# A minibinder against Jeotgalicoccus DnaD

The target was the DNA replication protein DnaD from Jeotgalicoccus, possibly just one domain of it, and the binder was a helical protein of 78 residues. All structures and binding outcomes here were computed, and none was measured.

Target sequence: MVNDYLKYITVPVNKILLDNYAAIGLDERGVIILIKLLERHRTYNTPLDFSELLSGTTLNESELTHIIQSLIKERLMELDTHEIDGKYTETYNFDPLYAKLEDFIMLEEKAPVKDDTSLRELFEYIEQLYGRAISPNEYQRLNSWMNDSNYQPEQIQDAVDIAYKSNITSLQYVERILSSTSKSEPVKGTGLPVISWLDGGSRLDNK

Starting binder: SDPSPSEAAAAREIARFINRYILSDDPDEKAAAVREIKRIFREAVPAGGDDPTPAGLLARIEPRFPLYHLLLVGLLQQ

Here is the predicted structure of the unmutated complex.
């Protein structure tokens, strides 16, 4: 029982915050104070005690003041006054923090198709379709199509499907299909003004 | 003890200028906010309260406005 106490006396830390705090304008001191504030805000319904926030840290009140200013400036924390029970009082919340953290979840799960997640999904689709692992050379080719040539995953999947319907599992052949659909020719449009003659045109649907 | 109604109103106005100071990117607006905060704080110190000093006012503000109190103390030391 006592041996396990230290393993379970913990503070939950948001993983997206822990992995991305520098990108939202925090340093390590800022993130430590933010974690303490979040735990207190969730757990207690009592007035804020700054000695508790500073406890166990190397920070003084001046440094805490700058950290709090930074949390507000970076739109991670809102601080305001509101009338509660006929008295004006201080209120604060972390709604802006969670809005920013949701952007990182949205980027990871619905990120633009030019990231590693979209590449891995294409990789897995092609492996399942071909019934084999793809080679490092094939991986580099897929990466180049998405990141250097800016083909959308849907375009690549369509080209792979076209080749596969013809019993062809060669990415060299798929590349010919991709380049032919963006080939610059004097083609009289069939009422499609969206024929892209752009070098590296993108069809990303990332909104 | 709680701040008087006039002290609470002053604290609320100081809070608004503290937010302006922190959130503004304009140096002139930030400087003006600090001047207003100092003016309001000086004018809110009561002549006949339990502790009619700046320290007394700060002590009365802290229980109701702990984060704004921290920020106010930091600004007054500039």
């Amino acid at each position: 029982m006592v041996n396990d106490y230290l393993k379970y006396i913990t503070v939950p830390v948001n993983k997206i915050l822990l992995d991305n705090y520098a990108a939202i304008g925090l340093d390590e001191r800022g993130v430590i104070i933010l974690i303490k504030l979040l735990e207190r805000h969730r757990t207690y319904n009592t007035p804020l005690d700054f000695s508790e926030l500073l406890s166990g840290t190397t920070l003084n009140e001046s440094e805490l003041t700058h950290i709090i200013q930074s949390l507000i400036k970076e739109r991670l924390m809102e601080l305001d006054t509101h009338e509660i029970d006929g008295k004006y009082t201080e209120t604060y919340n972390f709604d802006p923090l969670y809005a920013k953290l949701e952007d990182f979840i949205m980027l990871e799960e619905k990120a633009p198709v030019k990231d590693d997640t979209s590449l891995r999904e294409l990789f897995e689709y092609i492996e399942q379709l071909y019934g084999r692992a793809i080679s490092p050379n094939e991986y580099q080719r897929l990466n180049s199509w998405m990141n250097d040539s800016n083909y959308q995953p849907e375009q690549i999947q369509d080209a792979v499907d076209i080749a596969y319907k013809s019993n062809i599992t060669s990415l060299q052949y798929v590349e010919r299909i991709l380049s032919s659909t963006s080939k610059s020719e004097p083609v009289k449009g069939t009422g499609l003004p969206v024929i892209s003659w752009l070098d590296g045109g993108s069809r990303l649907d990332n909104k | 003890s709680d701040p008087s109604p006039s002290e609470a109103a002053a604290a609320r106005e100081i809070a608004r200028f503290i937010n302006r100071y922190i959130l503004s990117d304009d140096p002139d607006e930030k400087a003006a906010a600090v001047r207003e905060i100092k003016r309001i704080f000086r004018e809110a110190v009561p002549a006949g309260g339990d502790d009619p000093t700046p320290a007394g006012l700060l002590a009365r503000i802290e229980p109701r406005f702990p984060l704004y109190h921290l920020l106010l103390v930091g600004l007054l030391q500039q």

The starting design sat mainly on its helices 1 and 4. In helix 4, Pro66, Leu67, Leu70 and Leu71 covered a largely hydrophobic target surface including Leu48, Phe50, Leu64, Ile68 and Leu79. Binder residues Arg64, Phe65 and Tyr68 met the target's strands around Thr81 and Glu90, while Ile22 and Leu23 in helix 1 rested on the target helix bearing Ile72 and Lys73. This design was the current lead when the trials began.

## The entrance to helix 4

Trial 1 made the mutation Leu67Lys. The leucine had nestled among the target's Leu48, Phe50, Ile68, Leu79, Glu90 and Tyr92. With lysine present, the binder's predicted hold loosened greatly. The pose shifted, and Lys67 lay against the target's Pro47, Asp49 and Glu90, keeping its backbone hydrogen bond to Glu90. A charged side chain was probably a poor substitute in so greasy a pocket.

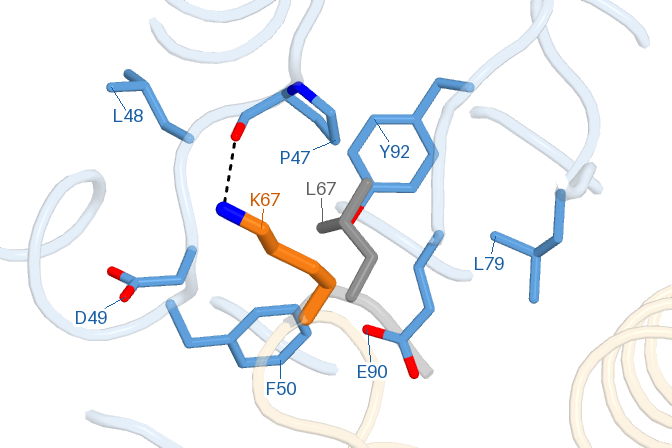
Leu67Lys near the target's Leu48, Phe50, Leu79 and Glu90, with the old side chain gray, the new one orange and target residues blue. In every panel, a dashed line is a polar contact in that particular model; the discussion ignores those that don't recur across predictions.

Trial 2 combined Asn19Gln and Pro66Asn. Asn19 had hydrogen-bonded to the backbone of the target's Leu79, and Pro66 had touched its Leu48, Phe50 and Glu90. Set against the current lead, the variant was predicted to bind more weakly. Gln19 kept the bond, and Asn66 formed new ones to the target's Leu48 and Glu90, but neighbouring Leu67 lost touch with the target's Leu48 and Ile68. Losing proline's rigidity may have unsettled the helix, though neither mutation was tested alone.

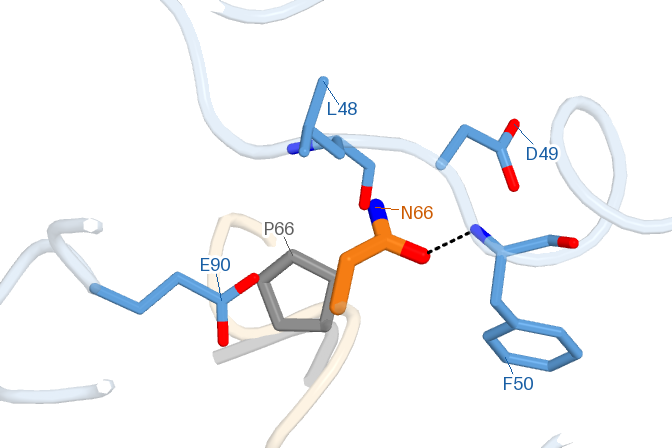
Pro66Asn beside the target's Leu48, Asp49, Phe50 and Glu90.

Trial 3 paired Leu67Ser with Tyr68Ala. Leu67 had filled the pocket, while Tyr68 had lain along the target's Leu79, Asp80, Thr81 and Glu90, hydrogen-bonding to the backbone of Leu79 and Asp80. Checked in silico, the pair looked like a major downgrade. Ser67 made hydrogen bonds to the target's Glu90 and Tyr92, and Ala68 kept only a backbone bond to Glu90. The new polar contacts apparently could not replace the surface buried by two large side chains.

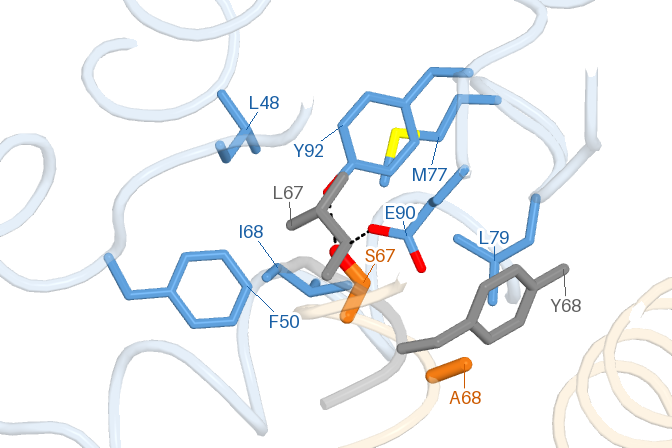
Leu67Ser and Tyr68Ala with the target's Phe50, Ile68, Leu79, Glu90 and Tyr92.

Trial 4 introduced Ile22Tyr and Pro66Ser. Ile22 had leaned on the target's Gln69, Ile72 and Lys73, and Pro66 on its Leu48, Phe50 and Glu90. What the pair did, in the model, was reduce binding. Tyr22 reached only Gln69, adding a hydrogen bond, and the binder's Asp25 lost its salt bridge to Lys73. Ser66 bonded to the backbone of the target's Leu48 and Phe50. At both sites, trading nonpolar contact for hydrogen bonds may have been costly.

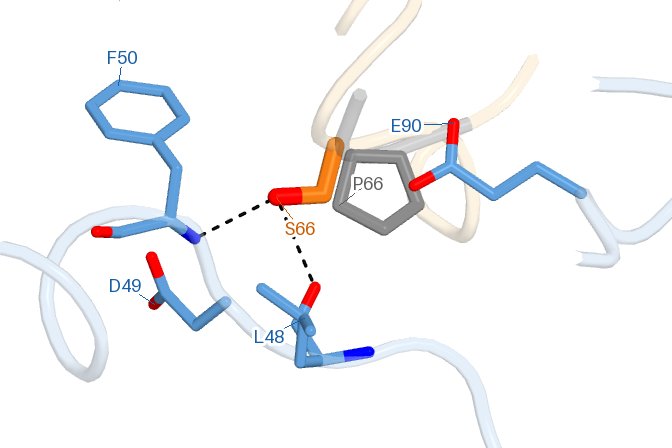
Pro66Ser next to the target's Leu48, Asp49, Phe50 and Glu90.

## Helices 1 and 2

Trial 5 made Val34Leu in helix 2, where valine had no persistent contact with the target. With leucine in place, the predicted hold tightened, and this variant became the current lead. Leu34 had no lasting target contact either, so the contacts did not explain the gain. Leucine favors helices more than valine does and may have steadied the fold.

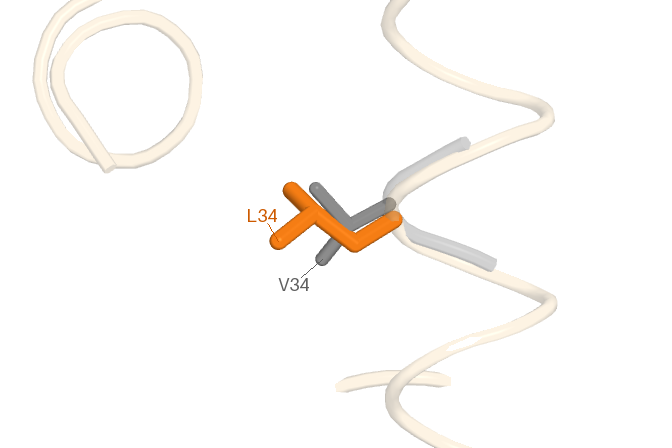
Val34Leu, with no target residue close enough to draw.

Trial 6 combined Ile22Leu and Asp25Glu. Ile22 had touched the target's Gln69, Ile72 and Lys73, and Asp25 had formed a salt bridge with Lys73. Compared with the current lead, the variant had weaker predicted binding. Leu22 no longer reached Lys73, Glu25 found no stable partner, and the binder's Ser24 lost its backbone bond to Lys73. Both mutations preserved chemistry, so side-chain shape and length probably mattered here.

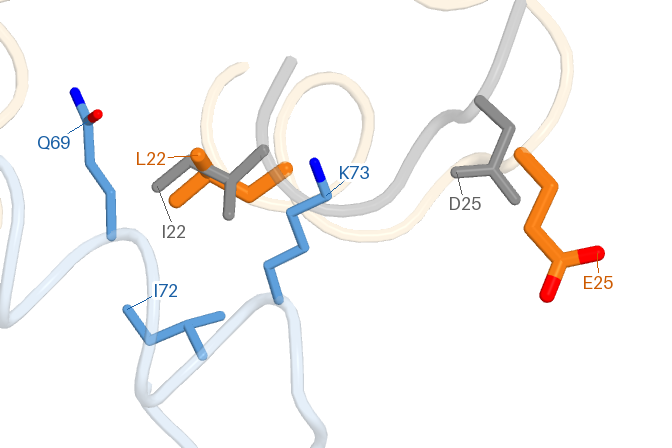
Ile22Leu and Asp25Glu facing the target's Gln69, Ile72 and Lys73.

Trial 7 tested Asn19Phe, replacing the amide that bonded to the backbone of the target's Leu79. In silico, it looked like a downgrade. Phe19 rested against the target's Ile72 and Leu79 but could not make that bond, and the binder's Leu23 lost contact with the target's Arg75. The exposed strand backbone seemed to suit a polar partner better than a bulky ring.

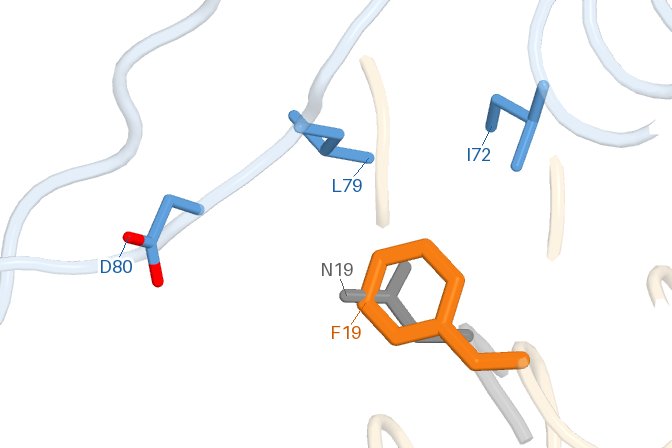
Asn19Phe near the target's Ile72, Leu79 and Asp80.

## Around the target's Phe50

Trial 8 brought together Pro46Ala in helix 2 and Glu62Arg in helix 3. Pro46 had no regular target contact, and Glu62 had only grazed the target's Phe50. What the pair did was boost predicted binding, and both mutations joined Val34Leu in the current lead. Arg62 formed a salt bridge with the target's Asp49 and lay against Phe50, while the binder's Pro66 gained contact with Pro47 and Asp49. Reversing a negative charge near an aspartate was a plausible cause, but Ala46, still away from the target, could have helped through the fold.

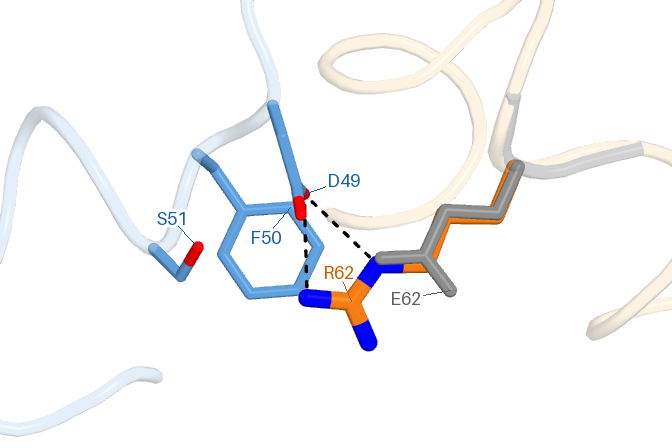
Glu62Arg beside the target's Asp49, Phe50 and Ser51.

Trial 9 paired Leu23Val with Pro66Gln. Leu23 had touched the target's Ile72 and Arg75, and Pro66 now sat against its Pro47, Leu48, Asp49 and Glu90. With both mutations present, the predicted hold loosened sharply. The shorter Val23 lost Arg75, and Gln66 exchanged proline's packing for contact with the target's Phe50 and hydrogen bonds to Phe50 and Glu90. Polar replacements for Pro66 had fared badly each time, suggesting that its compact ring mattered, although each came with another mutation.

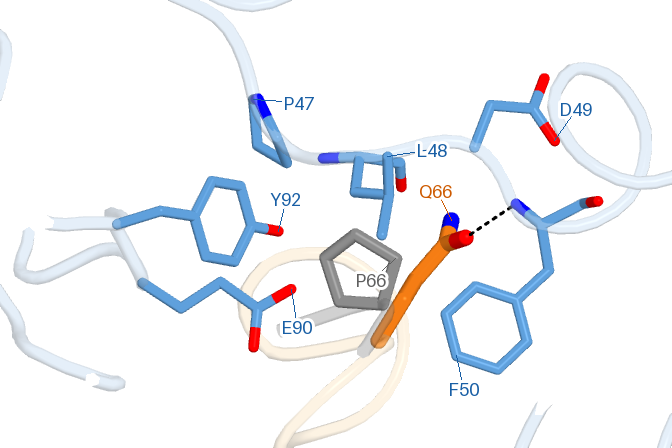
Pro66Gln among the target's Pro47, Leu48, Asp49, Phe50 and Glu90.

Trial 10 introduced Asp25Ala and Leu70Met. Asp25 had paired with the target's Lys73, and Leu70 had covered its Phe50, Glu61, Leu64 and Thr65. The variant and the current lead were predicted to bind about equally, so the lead stayed. Ala25 gave up the salt bridge, while Met70 kept leucine's contacts and also reached the target's Ile68. Either both mutations were tolerated, or a gain at one offset a loss at the other.

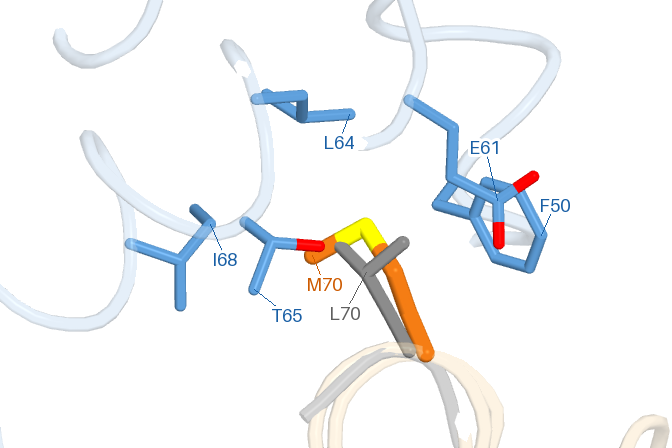
Leu70Met with the target's Phe50, Glu61, Leu64, Thr65 and Ile68.

## The target's strands and the flanks of helix 4

Trial 11 combined Arg12Tyr and Arg64Pro. Arg12 had touched and hydrogen-bonded to the target's Tyr88. Arg64 had lain against its Lys87 and bonded to the backbone of Tyr88 and Glu90. Checked in silico, the pair looked like a wash and was not kept. Tyr12 contacted the target's Thr81 and Tyr88, and Pro64 retained only the backbone bond to Glu90. The binder's Arg16 gained a salt bridge to the target's Asp80, which may have compensated.

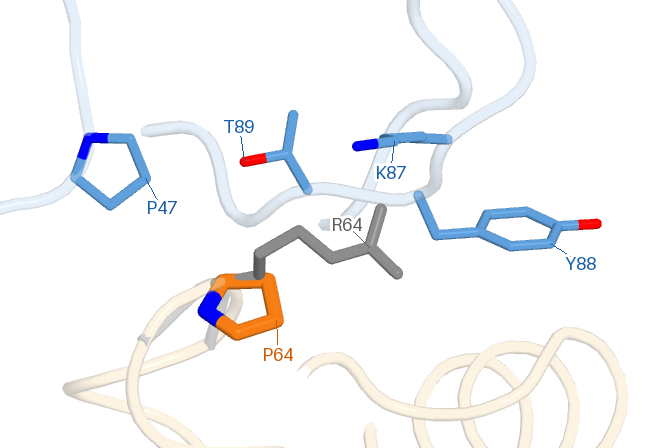
Arg64Pro near the target's Pro47, Lys87, Tyr88 and Thr89.

Trial 12 made Arg64Ile and Leu71Lys. Arg64 had engaged the target's Lys87, Tyr88 and Glu90, and Leu71 had rested on its Ile68 and Gln69. The effect was a large reduction in predicted binding. Ile64 kept only the backbone bond to Glu90, Lys71 left Ile68 and hydrogen-bonded to Gln69, and the binder's Arg62 lost its salt bridge. Since Pro64 had shed the same contacts in a tolerated variant, suspicion fell on the charge at position 71, without proof.

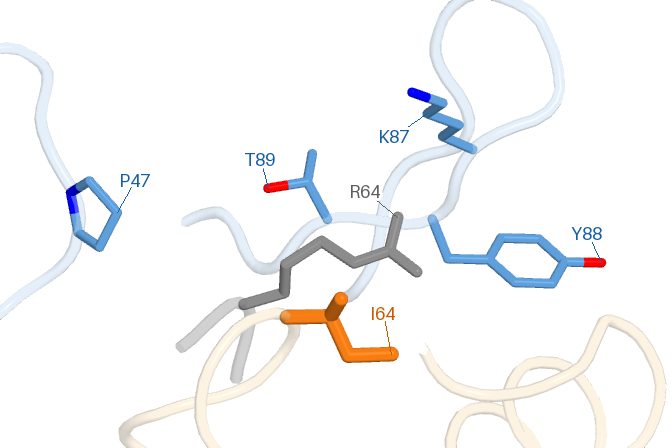
Arg64Ile alongside the target's Pro47, Lys87, Tyr88 and Thr89.

Trial 13 paired Ser24Glu with Leu70Ser. Ser24 had just brushed the target's Lys73, whereas Leu70 had spanned its Phe50, Glu61, Leu64 and Thr65. With these mutations present, the modelled hold loosened. Glu24 remained marginal, Ser70 touched only Phe50, and the binder's Arg62 and His69 both came away from Phe50. Together with the methionine result, this suggested that position 70 needed hydrophobic bulk.

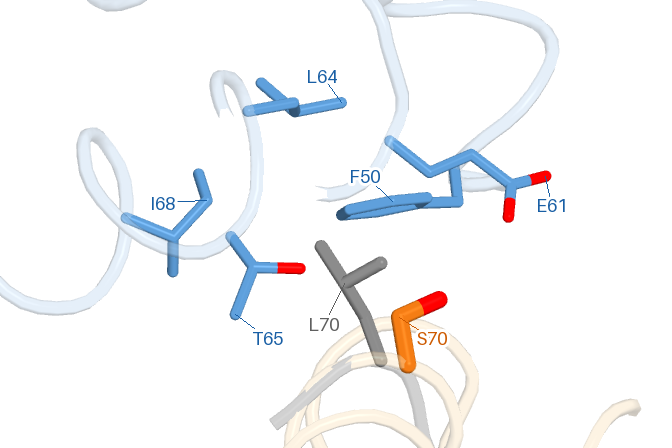
Leu70Ser opposite the target's Phe50, Glu61, Leu64, Thr65 and Ile68.

Trial 14 tested Pro63Tyr in helix 3, where proline had only skimmed the target's Pro47. Variant and current lead were predicted to bind much the same, and the lead was retained. Tyr63 made no lasting target contact, which probably explained why the larger side chain mattered so little.

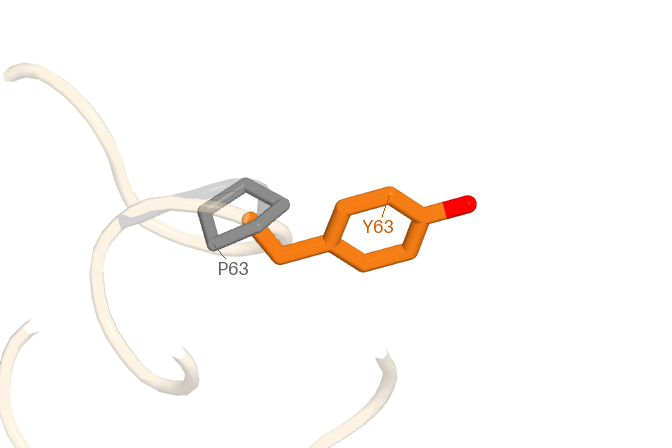
Pro63Tyr, with no target residue near enough to be shown.

Trial 15 made Arg12Lys, replacing the arginine that lay against the target's Tyr88 and hydrogen-bonded to it. In silico, the result looked like a draw, and the mutation was not carried forward. Lys12 kept the contact but lost the hydrogen bond, implying that this bond added little.

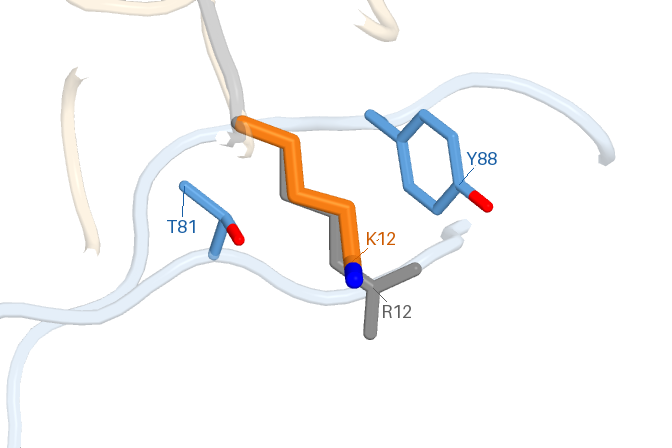
Arg12Lys by the target's Thr81 and Tyr88.

## The resulting design

The best design was the one from trial 8, carrying Val34Leu, Pro46Ala and Glu62Arg. It was predicted to bind far better than the starting design, with a confidently modelled interface.

Final binder: SDPSPSEAAAAREIARFINRYILSDDPDEKAAALREIKRIFREAVAAGGDDPTPAGLLARIRPRFPLYHLLLVGLLQQ

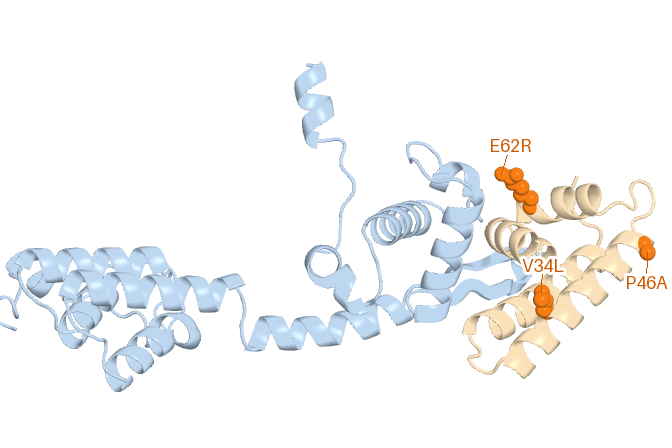
The whole final complex, with the target pale blue, the binder pale orange and side chains that differ from the start shown as orange spheres.

## What the target wants from a binder

The predictions favored a hydrophobic helix 4 over the target's Phe50, Ile68, Leu79 and Tyr92. The clearest case was leucine at binder position 67. Paired mutations also pointed to proline at 66, tyrosine at 68, leucine or methionine at 70 and leucine at 71. In helix 1, they favored a hydrogen-bonding side chain at 19 for the target's Leu79 backbone, and probably Ile22 and Leu23 against its Ile72.

At the rim, the preferred design offered Arg62 to the target's Asp49, and it carried Leu34 and Ala46 away from the interface. Binder positions 12 and 63 appeared tolerant, as perhaps did 64, where every variant kept the backbone bond to the target's Glu90. The main thing to avoid was a charged or small polar side chain in the hydrophobic core of the interface, since such variants were predicted to bind worse even when they formed new hydrogen bonds.